Student: What is the target, and where does the binder sit on it?

Tutor: It is 6-carboxy-5,6,7,8-tetrahydropterin synthase from Exiguobacterium. The site combines strand residues with neighbouring loops and a little helix. All structures and binding effects here are inferred by computation, not observed.

Student: The target sequence is: MKNAPFLAPTSVEAKQDGSLIYCKHRVQIVKEVTFDAAHHLFDYDGKCRALHGHTYKLQMGISGFLDNRGMTLDFGDLKAIFKEELEPYLDHRYLNESLPYMNTTAENMCYWIFEQLAKHLPDERDVRVEFVKLYETPTSYAEFRREWLVD

The starting binder is: SIEQEVLEFLEELMEEYPEVYLLIKIAYKIYEGYAETGNQKDKKEALALIKAILEAIEEWEASQ

In silico complex, binder last:
Amino acid sequence: MKNAPFLAPTSVEAKQDGSLIYCKHRVQIVKEVTFDAAHHLFDYDGKCRALHGHTYKLQMGISGFLDNRGMTLDFGDLKAIFKEELEPYLDHRYLNESLPYMNTTAENMCYWIFEQLAKHLPDERDVRVEFVKLYETPTSYAEFRREWLVD
Amino acid sequence: SIEQEVLEFLEELMEEYPEVYLLIKIAYKIYEGYAETGNQKDKKEALALIKAILEAIEEWEASQ
Repeated sequence: MKNAPFLAPTSVEAKQDGSLIYCKHRVQIVKEVTFDAAHHLFDYDGKCRALHGHTYKLQMGISGFLDNRGMTLDFGDLKAIFKEELEPYLDHRYLNESLPYMNTTAENMCYWIFEQLAKHLPDERDVRVEFVKLYETPTSYAEFRREWLVD
Repeated sequence: SIEQEVLEFLEELMEEYPEVYLLIKIAYKIYEGYAETGNQKDKKEALALIKAILEAIEEWEASQ
């Protein structure tokens, strides 16, 4: 049986040099993490309290060509980038103090996270951030996608 | 120590006001980090959040 419409020209036949690469195409991975944070809402209408706490759910979509182990980016390395470069500003934080340059809406935070990820990814194999999705509640999220950088 | 007294206060506050448990827990974790490291930025951050929590509680109680 052939996979003609799906068959990548480099799939099975491209294995060489002792690498464990099977797929020669770009592949996206997604890592999901959670963090707890508090923030103050600016200019909120009518409500006497502006302080909110959320358990955020964050999905980080990263794509690239595979390394010689067959990975776009090791999930452990992505987790380490999150823990080292993002988590100190996000998890168990009062965001108005830890992110003082913005109104801490899900939209602004989503974009900030995208920016920080993009700055700290390895510069190899065209590894890049494809999207960030930030859930403020289980049913409400903001999303930023790489293709929107040119809008 | 003063730091231990603040942490104990926050533990009691969590028990007394379960409605804002997540907020108090966040403040607790920030202050605990300060207590372990002496980081003054963390101290200021925690105290700002604690103040905001106490103000929110006060407003809720006044509105009942």

Which residues meet?

Tutor: The target offers strand residues D36 to A38 and H52 to T55, loop residues L51 and D91 to Y94, and helical E97. The binder faces them with its second and third helices.

Student: The first candidate swaps the binder's Q4 for glutamate. What does Q4E do?

Tutor: Predicted binding is unchanged, so the starting design remains the current lead. Position 4 lies in the first helix, and neither side chain keeps any contact with the target.

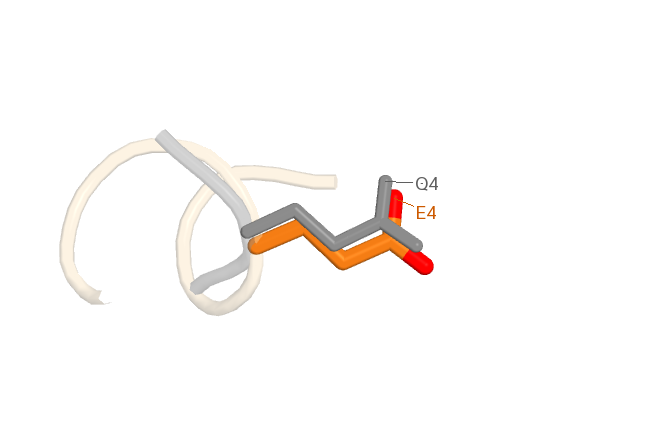
Q4E, with no target residue near enough to draw; close-ups show old side chains in gray, new ones in orange and target residues in blue. Here and below, any dashes link polar atoms that lie close in one sampled model; only those that persist from model to model count as bonds in the text.

Student: What about A48V, in the third helix?

Tutor: It ranks about the same and is not kept. Valine rests against the target's Y94 as alanine does, while the binder's A52 loses touch with target L51. The extra bulk finds no new partner.

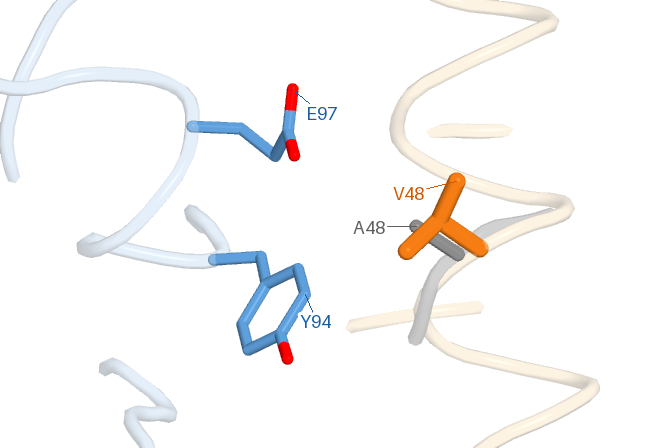
A48V beside target Y94 and E97.

Student: How does I30Q fare?

Tutor: It is a poorer predicted binder. I30, in the second helix, lies against the target's H92 and R93. With glutamine the complex cannot be placed reliably, so its contacts are unknown. Presumably a nonpolar side chain covers the histidine ring and the arginine's carbon stem better than an amide does.

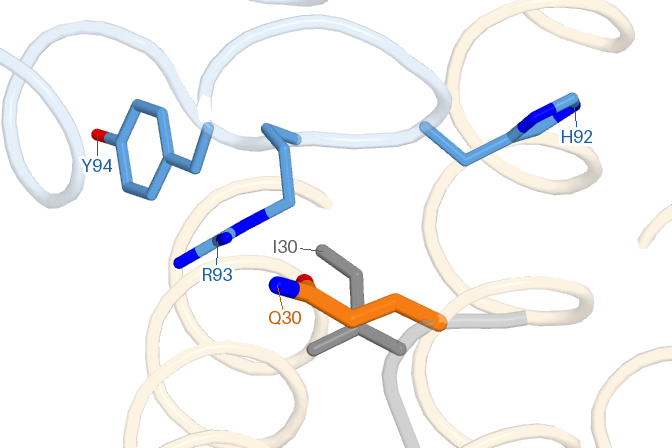
I30Q with target H92, R93 and Y94.

Student: And I26L, a turn earlier on that helix?

Tutor: Predicted binding is greatly reduced. I26 spans the site, touching the target's D36, A37 and A38 on one side and H92 and R93 on the other. The leucine version has no dependable docked structure. Leucine is equally large and similarly greasy but branches farther from the backbone, which suggests that shape matters here.

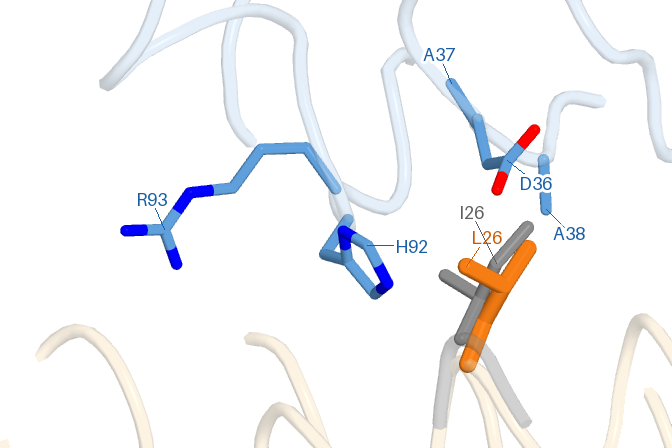
I26L among target D36, A37, A38, H92 and R93.

Student: What happens with L49F?

Tutor: That candidate ranks worse. L49, in the third helix, nestles among the target's A38, L51 and Y94. With phenylalanine the binding arrangement is uncertain; a rigid, larger ring may not fit this hydrophobic patch.

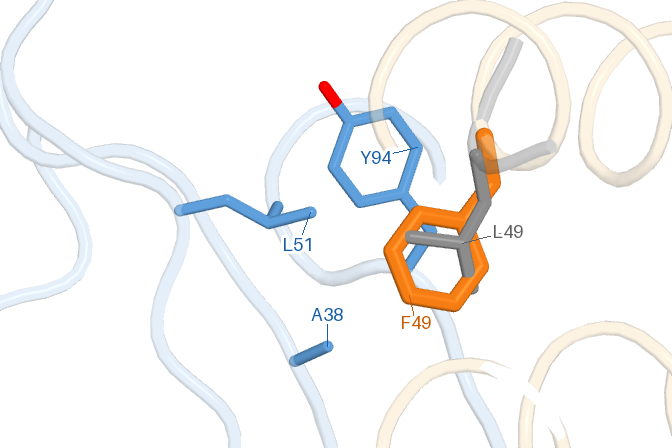
L49F with target A38, L51 and Y94.

Student: Next is G33R, in the second helix.

Tutor: It is superior by the score and becomes the current lead. Glycine has no lasting contact, while arginine comes close to the target's R93. Like charges repel, so that contact does not explain the gain. Arginine does favor a helix more than glycine does, which might contribute.

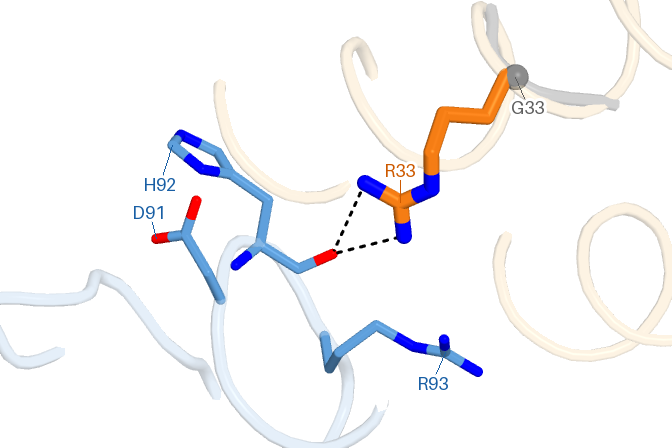
G33R near target D91, H92 and R93.

Student: With R33 in place, what does I26L do?

Tutor: Again it ranks far worse, and I26 stays. The isoleucine fits against the target strand around A37 and the loop at H92, whereas leucine leaves the docking unresolved. Seeing this in both backgrounds strengthens the case for shape.

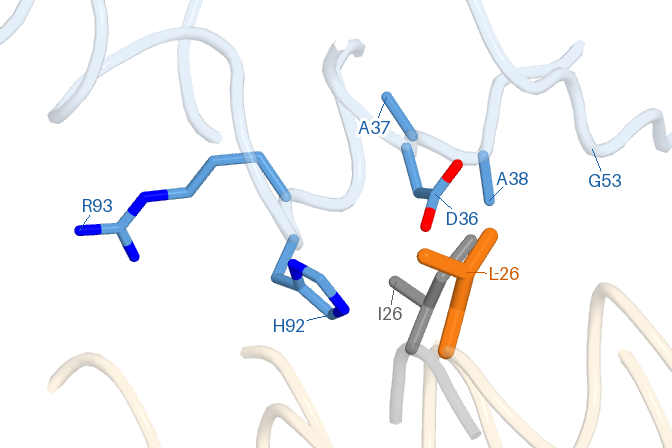
I26L with target D36, A37, A38, G53, H92 and R93.

Student: What about L22A?

Tutor: Predicted binding is reduced. L22, in the second helix, covers the target's D36, G53 and H54, and alanine keeps none of those contacts. The binder's L23 also loses target G53, and its I26 loses target D36. The leucine seems to help seat its neighbours on the strands.

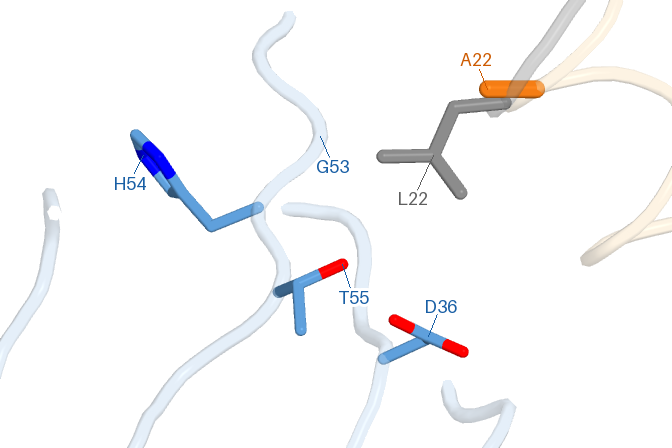
L22A with target D36, G53, H54 and T55.

Student: How does A48K compare?

Tutor: This is a better predicted binder, and the current lead now carries G33R+A48K. Lysine keeps alanine's contact with the target's Y94 and extends to E97, lying against it and forming a salt bridge. Valine touches only the tyrosine, so length and positive charge are the likely advantage.

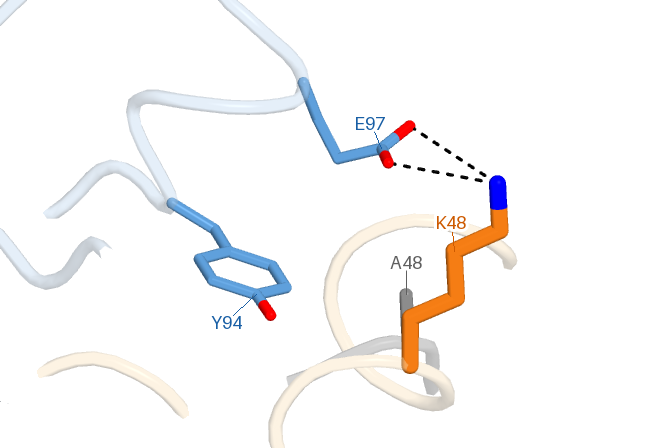
A48K beside target Y94 and E97.

Student: And V20F, in the loop before the second helix?

Tutor: Predicted binding is improved, so F20 joins the current lead. Neither residue holds a contact with the target, leaving the gain unexplained by the interface. An effect on the binder's own packing is possible, but that is a guess.

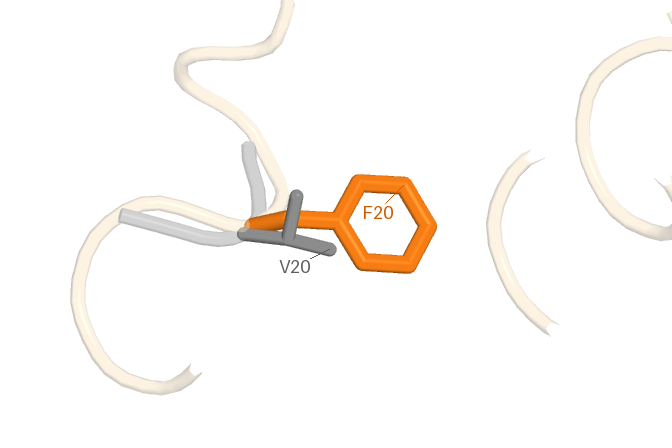
V20F, with no target residue close enough to show.

Student: What does Q4E do in this background?

Tutor: The ranking is essentially level, and Q4 stays. As before, neither the amide nor the acid engages the target.

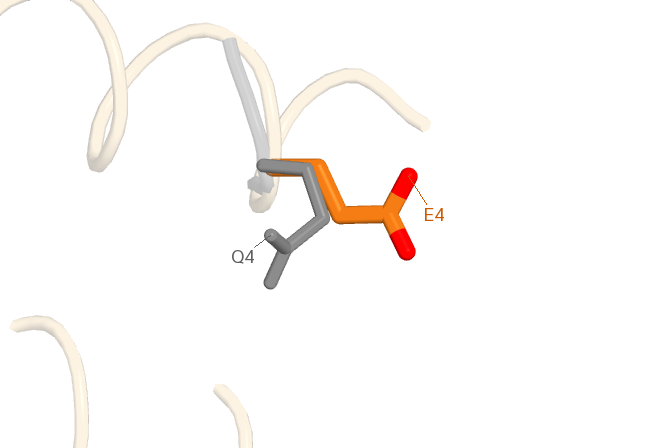
Q4E, with no target residue within drawing range.

Student: What about L47F, in the third helix?

Tutor: Predicted binding is about the same, so it is not adopted. Although position 47 adjoins the binder's K48, neither leucine nor phenylalanine there settles against the target.

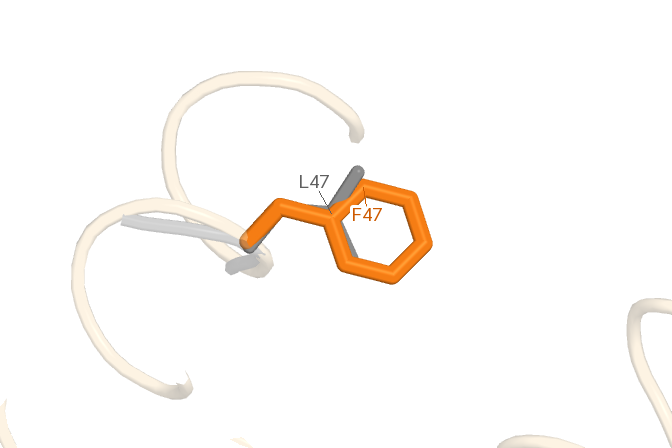
L47F, with no target residue near enough to appear.

Student: The next candidate combines L23I+E45Y+K48M. How does it rank?

Tutor: It is far inferior by the score, and no trustworthy complex emerges. In the current lead, L23 of the second helix contacts the target's A38, L51, H52 and G53. E45, in the third, forms a salt bridge with target R93, hydrogen-bonds to the Y94 backbone and lies against Y94 and E97. K48 pairs with target E97.

Tyrosine and methionine remove the charges behind those salt bridges, and isoleucine reshapes a hydrophobic contact. Any of these could hurt, and the blame cannot be assigned to one swap.

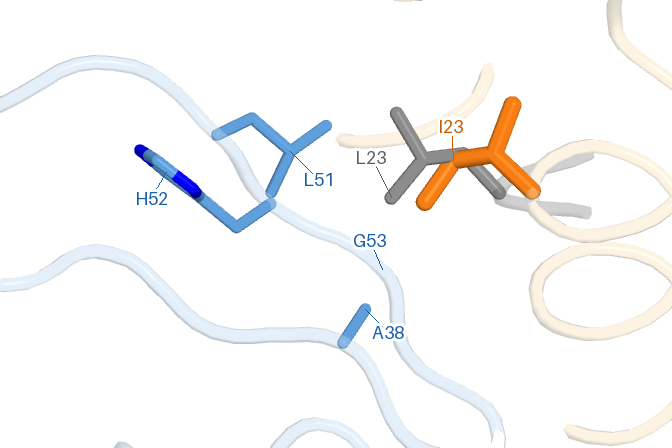
L23I with target A38, L51, H52 and G53.

Student: And A62K, near the end of the third helix?

Tutor: Predicted binding is unchanged, and the current lead keeps A62. Neither residue has a target partner, so the added charge apparently has little to act on.

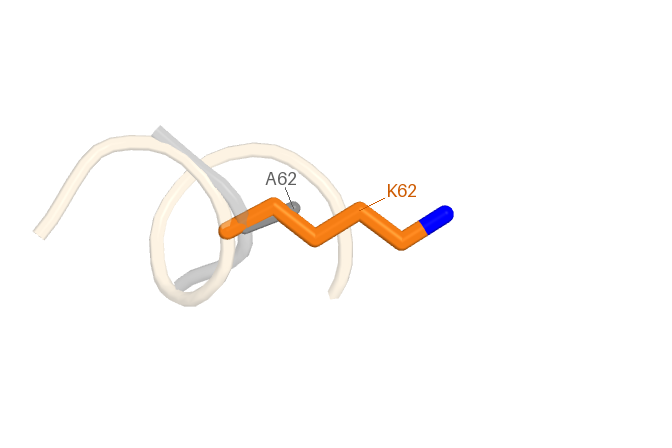
A62K, with no target residue close enough to draw.

Student: What comes of A35V+D42S+L47F?

Tutor: It ranks better, and all these swaps enter the current lead. Position 35 is in the second helix and the others are in the third. None has a persistent target contact before or after, so contacts do not account for the gain. The binder's D42 pairs with target R93 in the starting design, but that salt bridge is already absent before this swap. L47F alone makes little difference, which hints at the other swaps or the combination.

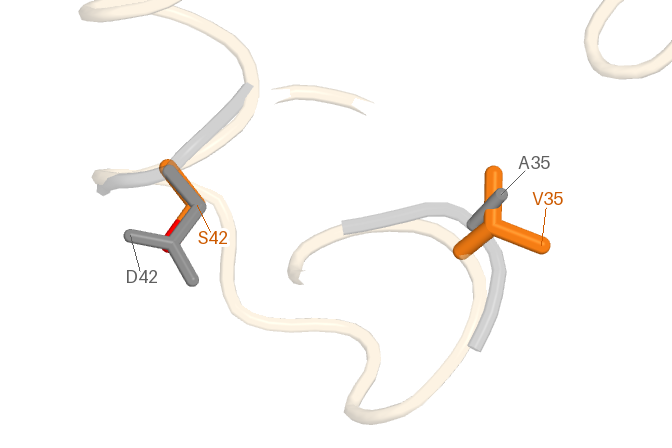
D42S and A35V, with no target residue near enough to show.

Student: How about R33G+V35A+I53L?

Tutor: That is a poorer predicted binder, so the current lead stands. In that lead, R33 hydrogen-bonds to the backbone of the target's H92 while still sitting near R93, and glycine gives up that bond. Position 35 stays clear of the target. At the binder's position 53, in the third helix, either residue only grazes target L51, and the binder's A52 loses its contact with L51. Losing R33 plausibly matters, given the earlier G33R result, but these swaps are not separated.

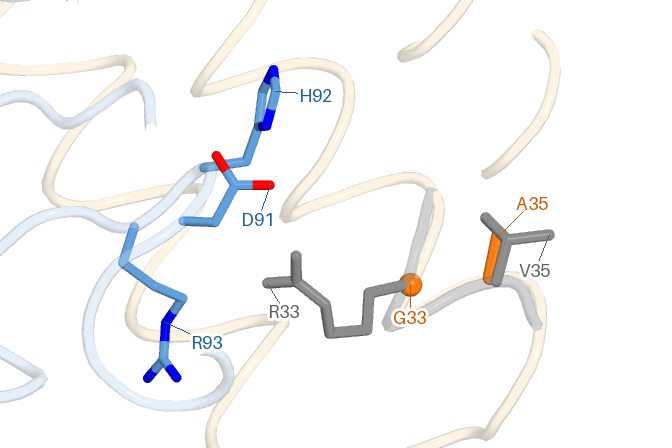
R33G and V35A with target D91, H92 and R93.

Student: Which design is best overall?

Tutor: The one carrying V20F+G33R+A35V+D42S+L47F+A48K. It ranks far better than the start, and its interface is predicted with confidence.

Its sequence is: SIEQEVLEFLEELMEEYPEFYLLIKIAYKIYERYVETGNQKSKKEAFKLIKAILEAIEEWEASQ

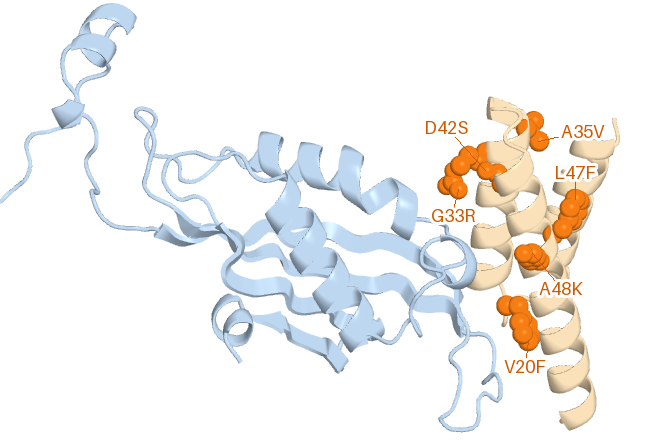
The whole final complex, with the target in pale blue, the binder in pale orange and side chains that differ from the start as orange spheres.

Student: So what does this target want from a binder?

Tutor: The predictions favor a closely fitted hydrophobic centre. That means isoleucine at binder position 26, between the target's D36 to A38 strand and H92, leucine at 22 over G53 and H54, and a nonpolar residue such as isoleucine at 30 against H92 and R93. Leucine at 49 suits the target's A38, L51 and Y94. The binder's L23 and A52 also contact target L51, and its K29 contacts H92, though none is tested alone.

Around that centre they favor long, charged side chains: lysine at binder position 48 for the target's E97, and arginine at 33, within reach of the H92 backbone. Glutamate at 45 complements target R93 and the Y94 backbone, although it is only swapped in combination. Away from the interface, the binder's F20 helps the ranking, as do V35, S42 and F47 as a group, for reasons the contacts do not reveal.

The predictions argue against leucine at 26, alanine at 22, glutamine at 30, phenylalanine at 49, and changing 23, 45 and 48 together as in L23I+E45Y+K48M. Adding charge at 4 or 62 offers no evident benefit.